The starting design is a nanobody (VHH) set against a DUF4160 domain-containing protein from Castellaniella.

Target sequence: MATILRFEGWRVVIYPNDHRPPHVHVIGHDAEAVFWLNCPHGPPEPARIAGLAHHTLSRIRKRLEAHAHLLCLHWSMTHDDL

Starting nanobody, numbered sequentially along the chain: QVQLQESGGGVVGPGGSLRLACAFSGRIGSGTILAWFRQTPGEERDFVAAIPWATDSPSYGDFVEGRFTITRDNAKNTVNLQMNFLKPEDTADYYCAAVVWGRNGSSRLYWGQGTQVTVSS

Folding the sequences together gives this model.
Amino acid sequence: MATILRFEGWRVVIYPNDHRPPHVHVIGHDAEAVFWLNCPHGPPEPARIAGLAHHTLSRIRKRLEAHAHLLCLHWSMTHDDL
Amino acid sequence: QVQLQESGGGVVGPGGSLRLACAFSGRIGSGTILAWFRQTPGEERDFVAAIPWATDSPSYGDFVEGRFTITRDNAKNTVNLQMNFLKPEDTADYYCAAVVWGRNGSSRLYWGQGTQVTVSS
């Protein structure tokens, strides 16, 4: 497990045992979301949203978009580095 | 396949500047992301900077703090890292990397051999 970003009480992580397509988990105190990365250029898309207000989801989405290439790099390092 | 070769490393005093270059060969598609990483002995590689080949949308690691600039030169097939205001903690081996994304969400990751940067008084 690699924590790639932290913001506003959220952690953005990539699990080494997860399957394609490239995605991240956004983990908070009482909630978790999953976003498809749509590598290499994004934009990240919500795949699973549970217990998140629209405003919170929008802020998460913006932060992920700002780092889309970095997140795709880390997915590749975790799953595709030979 | 992609081959990468770094150059431009060396020894410089604190506050100094260096410009690293990464020459690459092979076909670079719109799904390619070029990056610099650095590594000190006994540590994992740290992300320094990335730029997609297709767009001018660079990203930087937090420790960069505006001191480094990644650029690409499509005509020369190079990606460069301008490093200013260097500190002793910037001492590391600097690696160029390329991630080539294909269909189906898979990728290939290529690394250069590295170039040493040493910042000492």

The nanobody lies along a helical stretch of the target and its neighbouring loops. Its I33, P52, F47, V99, F37 and L109 cover the target's H69, L70, L73, S76 and M77. In CDR3, W101 nestles among target P22, C39, P40, C72, W75 and S76, while S107 hydrogen-bonds to S76 and D80. Binder S30 and R45 add polar links to target H41 and D81.

However plausible, all structures and binding effects here are computed, not measured. Each step swaps nanobody residues in the parent, the best design so far.

## Step 1: P52N, S106T, L109E

After these swaps, does predicted binding go down? Yes, it goes down. In CDR3, E109 keeps leucine's contact with target M77 and bonds to S76, but puts a negative charge near D80. Binder S107 also loses its bonds to D80, so repulsion is a plausible cause. The contacts at binder 52 and 106 change little.

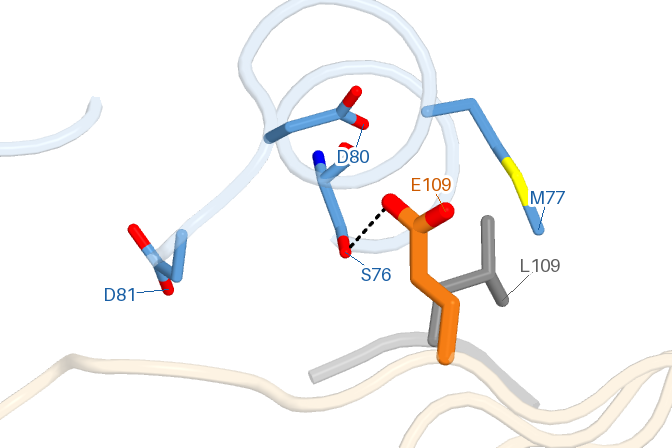
L109E beside target S76, M77, D80 and D81, with the old side chain gray, the new one orange and the target's residues blue. The close-ups each come from a single predicted structure, whose polar contacts are dashed; a bond that most other predictions lack is treated as absent in the text.

## Step 2: G31H, L109T

What is their predicted effect on binding? Negative. T109 gains a hydrogen bond to target S76 but gives up leucine's packing on M77 and D81, and binder V99 slips off S76. H31, in CDR1, only grazes target P40. Here the new bond may not repay the lost packing.

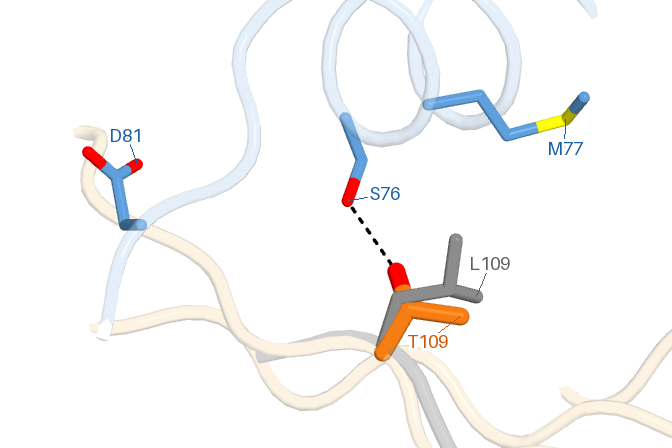
L109T with target S76, M77 and D81.

## Step 3: V99F, S107E

Do these swaps cost any predicted binding? Yes, a great deal, and no reliable pose emerges. Phenylalanine may be too bulky where valine meets target L73 and S76. Glutamate replaces a serine bonded to target D80 with a like charge. Either could be responsible.

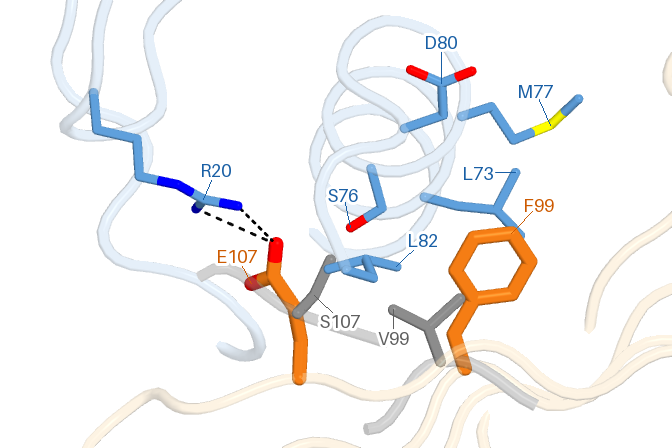
S107E and V99F with target R20, L73, S76, M77, D80 and L82.

## Step 4: I33T, G105P

Do they help or hurt predicted binding? They hurt badly, leaving the placement uncertain. Threonine offers less nonpolar surface than the CDR1 isoleucine that covers target P40 and H69. Binder G105 hardly meets the target, but proline could restrict the shape of CDR3.

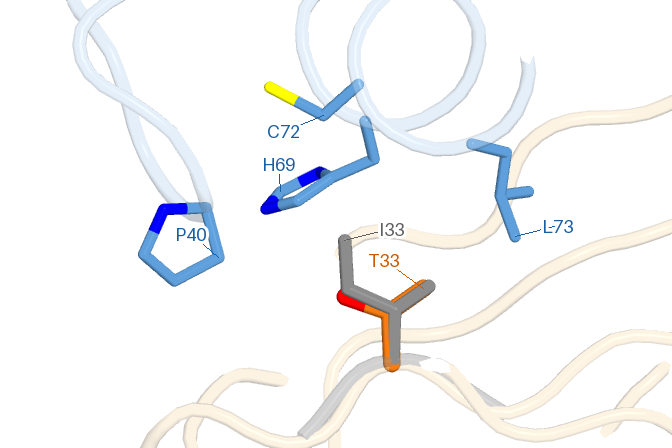
I33T laid onto the parent's pose, with target P40, H69, C72 and L73.

## Step 5: W101R, S106Q, L109A

Is this a predicted upgrade over the parent? No, it is a steep downgrade, without a dependable pose. Arginine brings charge to the largely nonpolar hollow around target C39, P40 and C72, and alanine shortens the side chain covering M77. Both look more disruptive than changing binder S106, which sits at the edge.

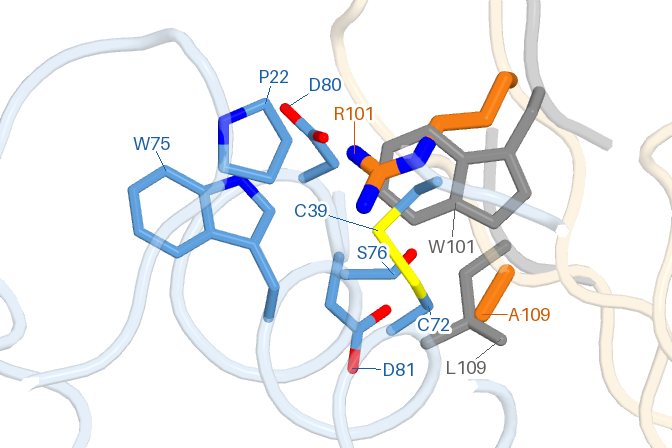
W101R and L109A laid onto the parent's pose, with target P22, C39, C72, W75, S76, D80 and D81.

## Step 6: P52H, V99I

Does computed binding fall after these swaps? Yes, sharply, and the model cannot settle on a pose. Histidine replaces a rigid CDR2 proline resting on target H69. Isoleucine is only slightly larger than valine, but the result fits limited room by target L73 and S76. The two effects cannot be separated.

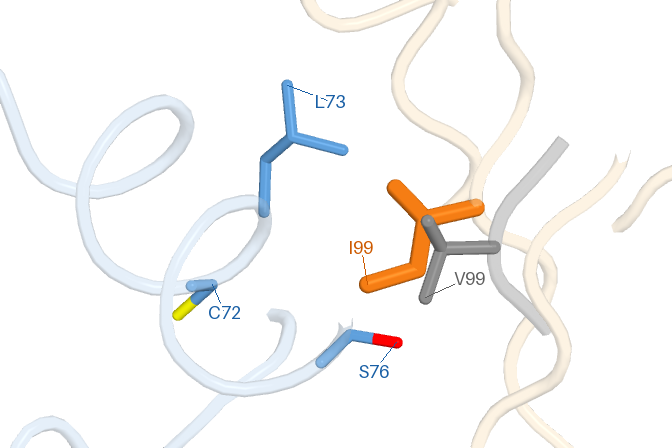
V99I with target C72, L73 and S76.

## Step 7: I33L, S107K

What is the predicted effect on binding? Strongly negative, with no trustworthy pose. Leucine keeps the nonpolar character facing target P40 and H69. Lysine might seem a good partner for target D80, but its long chain probably cannot reproduce the short-range bonds of binder S107.

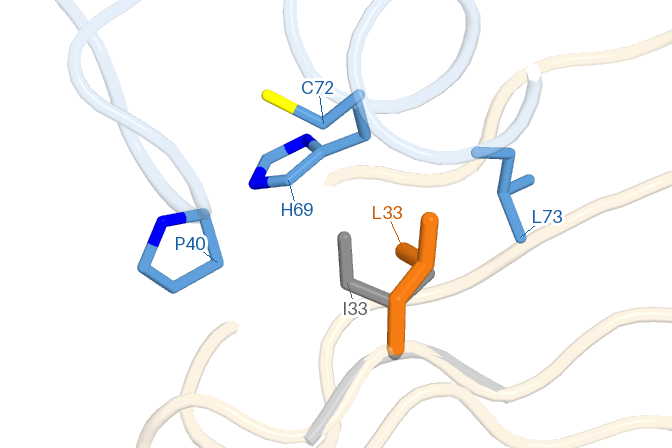
I33L laid onto the parent's pose, with target P40, H69, C72 and L73.

## Step 8: A50L, T55R

Does this pair cost anything in modelled binding? No, it gains binding. In CDR2, alanine only brushes target L73, whereas L50 packs against H69 and L70. R55 reaches target H41, where threonine had no stable contact. This added coverage seems to outweigh binder S107 losing its bonds to D80 and W101 leaving S76. Both swaps are carried forward.

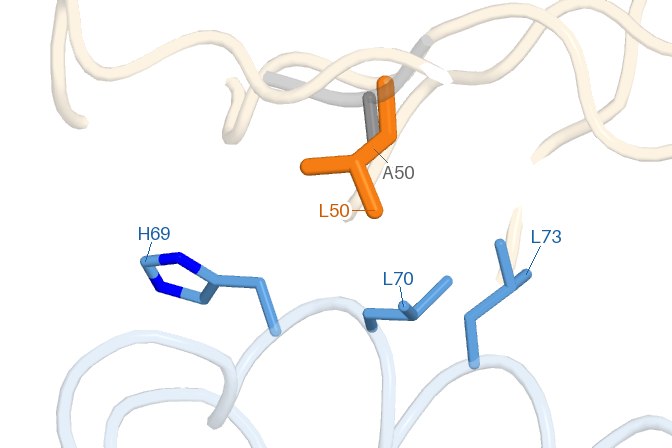
A50L with target H69, L70 and L73.

## Step 9: L50F, S106P

Do these help or hurt in the prediction? They hurt greatly. F50 adds target L73 to leucine's contacts and P106 rests on R20, although binder W101 loses W75. The contacts alone do not explain so large a drop. Crowding by the ring or strain from proline in CDR3 might.

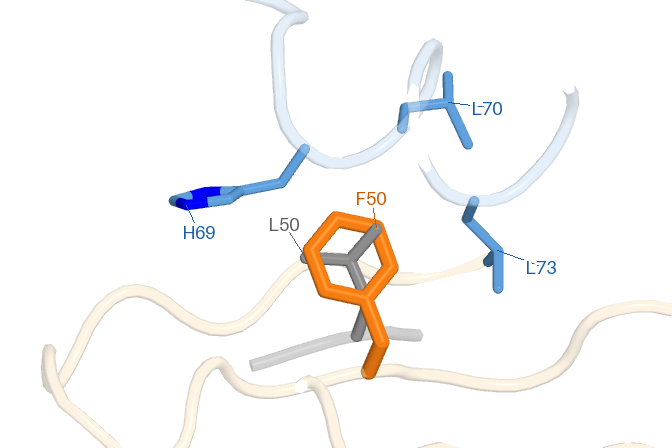
L50F with target H69, L70 and L73.

## Step 10: L50V, W101Y

Is this an upgrade for predicted binding? No, it is a sideways move, and the parent stays. V50 trades target H69 for L73, which binder A35 and V99 also meet. Y101 keeps target C39 and P40 but loses P22, C72 and W75, while binder S30 loses its bond to H41. Tryptophan's full reach appears dispensable, at least in this combination.

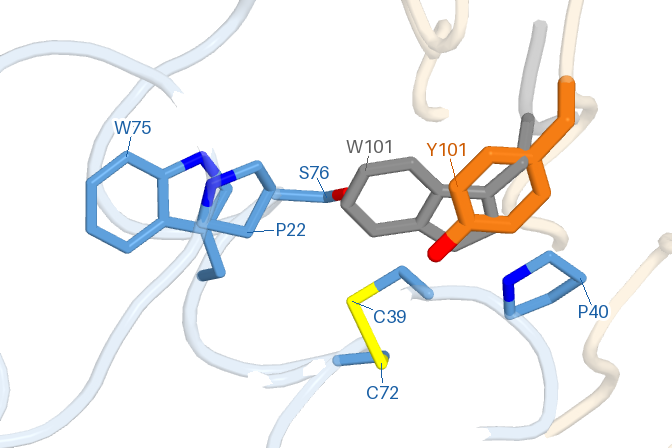
W101Y with target P22, C39, P40, C72, W75 and S76.

## Step 11: R55F, N104F

After these swaps, does predicted binding drop? No, it stays about level, and neither is kept. F55 lies against target H41 as arginine did, suggesting that this contact needs reach more than charge. In CDR3, F104 merely skims target R20, like the asparagine before it.

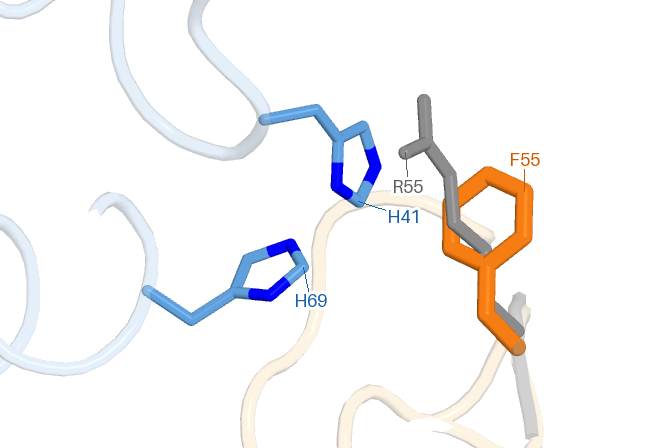
R55F with target H41 and H69.

## Step 12: G31M, A54S, W101F

What is their computed effect on binding? Positive. M31 packs onto target P40, which glycine scarcely reached, and S54 edges toward H41. F101 gives up target P22 and W75 but holds C39, P40 and C72, while binder S106 settles against R20. Fuller nonpolar cover of P40 may help, though no swap is tested alone. All three enter the parent.

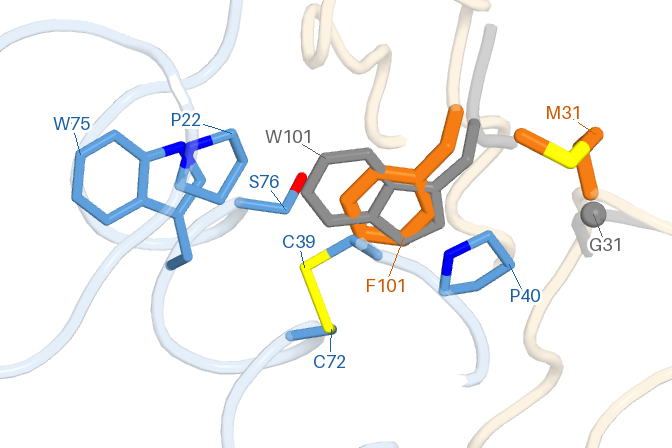
W101F and G31M with target P22, C39, P40, C72, W75 and S76.

## Step 13: F101V, G105I

Is there a predicted cost to binding? Yes, a heavy one. V101 still touches target C39 and P40 but falls short of C72. I105 adds bulk without firm contact, and binder S107 loses a backbone bond to target D81. Tyrosine also missed C72 without such a drop, so losing the ring or the flexible glycine is the likelier cause.

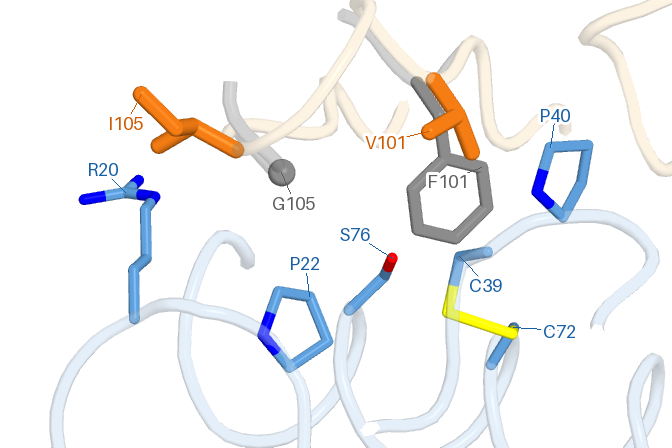
F101V and G105I with target R20, P22, C39, P40, C72 and S76.

## Step 14: S57T, S107Y, L109Y

Do they help or hurt modelled binding? They hurt severely, and no convincing pose remains. In the parent, S107 bonds to target S76 and D81, and L109 rests on M77. Two large rings probably crowd this close approach. Binder S57, in CDR2, has only a glancing contact with target H69 to lose.

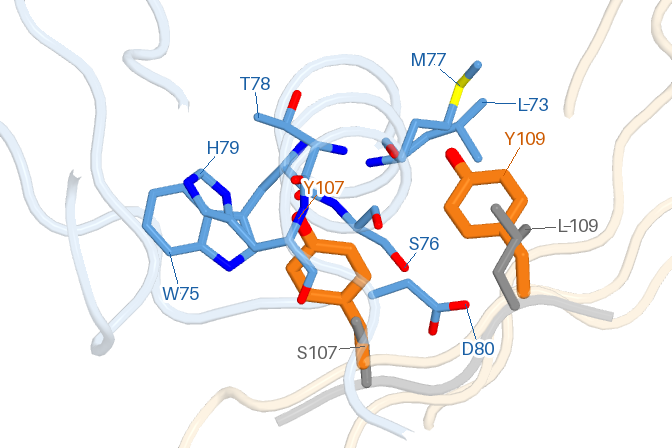
S107Y and L109Y laid onto the parent's pose, with target L73, W75, S76, M77, T78, H79 and D80.

## Step 15: I33L, R108K

Does this pair improve on the parent's predicted binding? No, it is roughly even, so the parent stands. L33 covers target P40 and H69 as isoleucine does. K108, in CDR3, leans on target L82, which arginine only brushed. Leucine's acceptance here points toward S107K as the trouble in step 7, although the parent has since changed.

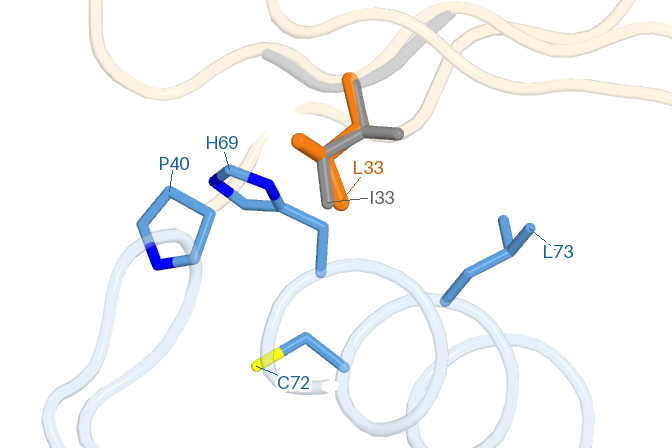
I33L with target P40, H69, C72 and L73.

## Step 16: S54R, R55T, F101L

Does predicted binding go down with these swaps? Yes, a long way. None of the new residues holds a lasting contact, so the packing of binder 55 on target H41 and of 101 on C39, P40 and C72 disappears. Binder S30 loses H41, and M31 and I33 leave P40. New contacts from binder T32 and A35 apparently cannot make up for this loosened grip on the loop.

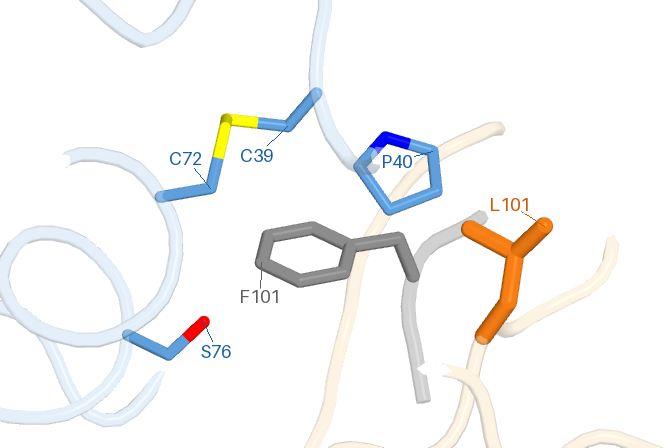
F101L with target C39, P40, C72 and S76.

## Step 17: V99A, L109T

What is the predicted effect on binding? Positive. A99 only grazes the target helix, where valine packed on S76. T109 keeps leucine's contact with M77 and adds hydrogen bonds to S76 and the backbone of S76 and M77. Binder S107 loses its bond to S76, but S54 now bonds to target H41, A35 meets L73 and V100 meets L82.

L109T was part of a weaker predicted design in step 2, with valine at 99. Alanine may let CDR3 settle closer, though the parents differ elsewhere too. Both swaps are carried forward.

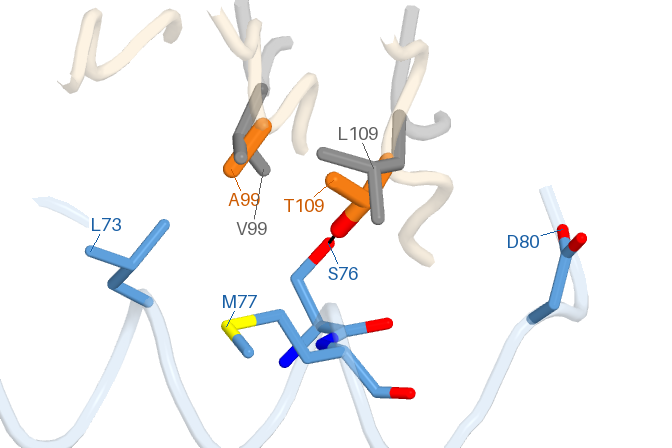
L109T and V99A with target L73, S76, M77 and D80.

## Step 18: S54W, R55M, R108I

Do these cost any computed binding? No, binding roughly holds, and the parent is retained. W54 exchanges serine's bond to target H41 for packing on P40, H41 and H69, while M55 lets go of H41. I108 keeps target L82 but loses arginine's salt bridge to D80 and backbone bond to S76. Gains in CDR2 may offset losses in CDR3.

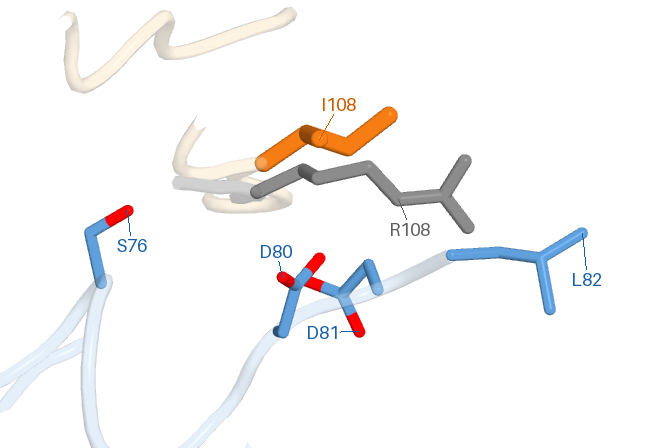
R108I with target S76, D80, D81 and L82.

## Step 19: A99T, N104E, S107H

Do they help or hurt predicted binding? They hurt. E104 loses asparagine's hydrogen bond to target R20, despite its complementary charge. H107 finds contacts with target S76, H79 and D81 but forfeits serine's backbone bonds to D81 and L82. T99 adds no firm packing, and binder A35 and V100 lose L73 and L82. Larger side chains may be easing CDR3 away.

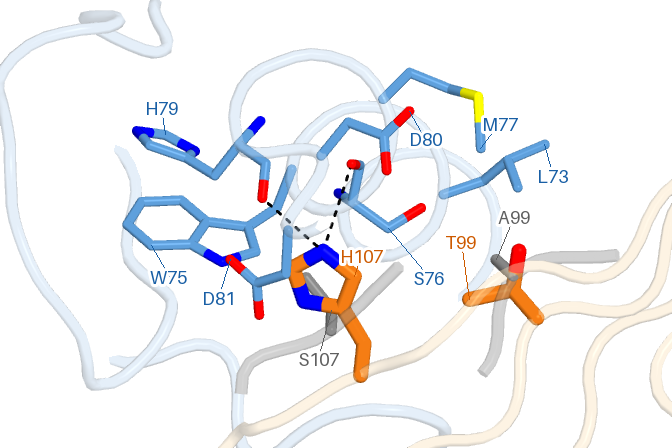
S107H and A99T with target L73, W75, S76, M77, H79, D80 and D81.

## What this target wants

The best design comes from step 17 and carries G31M, A50L, A54S, T55R, V99A, W101F and L109T. It has a confidently modelled interface and is predicted to bind far better than the start.

Final nanobody: QVQLQESGGGVVGPGGSLRLACAFSGRIGSMTILAWFRQTPGEERDFVALIPWSRDSPSYGDFVEGRFTITRDNAKNTVNLQMNFLKPEDTADYYCAAAVFGRNGSSRTYWGQGTQVTVSS

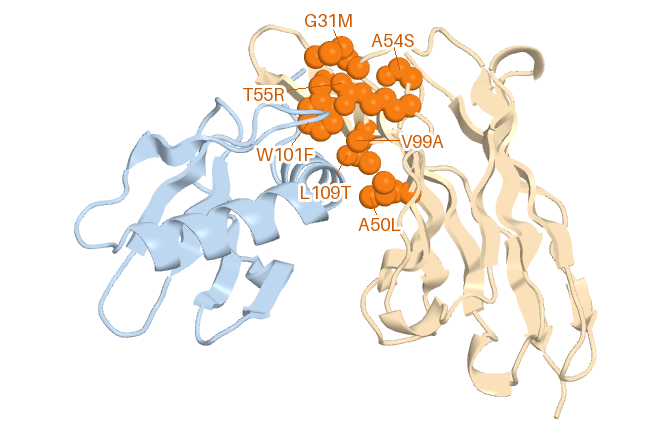
The final complex, with the target pale blue, the binder pale orange and side chains that differ from the start as orange spheres.

Because the swaps came in groups, preferences at single positions are inferences. Along the target's H69, L70, L73 and M77, the predictions favor nonpolar cover from binder A35, F37, F47, P52, W111 and a medium-sized residue at 50, such as leucine.

Around target C39, P40 and C72, they favor an aromatic ring at binder 101, supported by methionine at 31 and isoleucine or leucine at 33. Target H41 accepts either hydrogen bonding or packing from binder 54 and 55.

From target S76 to L82, they favor a close fit: alanine at binder 99, with serine at 107 and threonine at 109 making backbone hydrogen bonds. Binder N104 and R108 supply polar links to target R20 and D80, though both can be replaced in some combinations.

The predictions argue against enlarging binder 99 or 107, removing the ring at 101, replacing G105, adding proline at 106, or bringing an acidic side chain near target D80.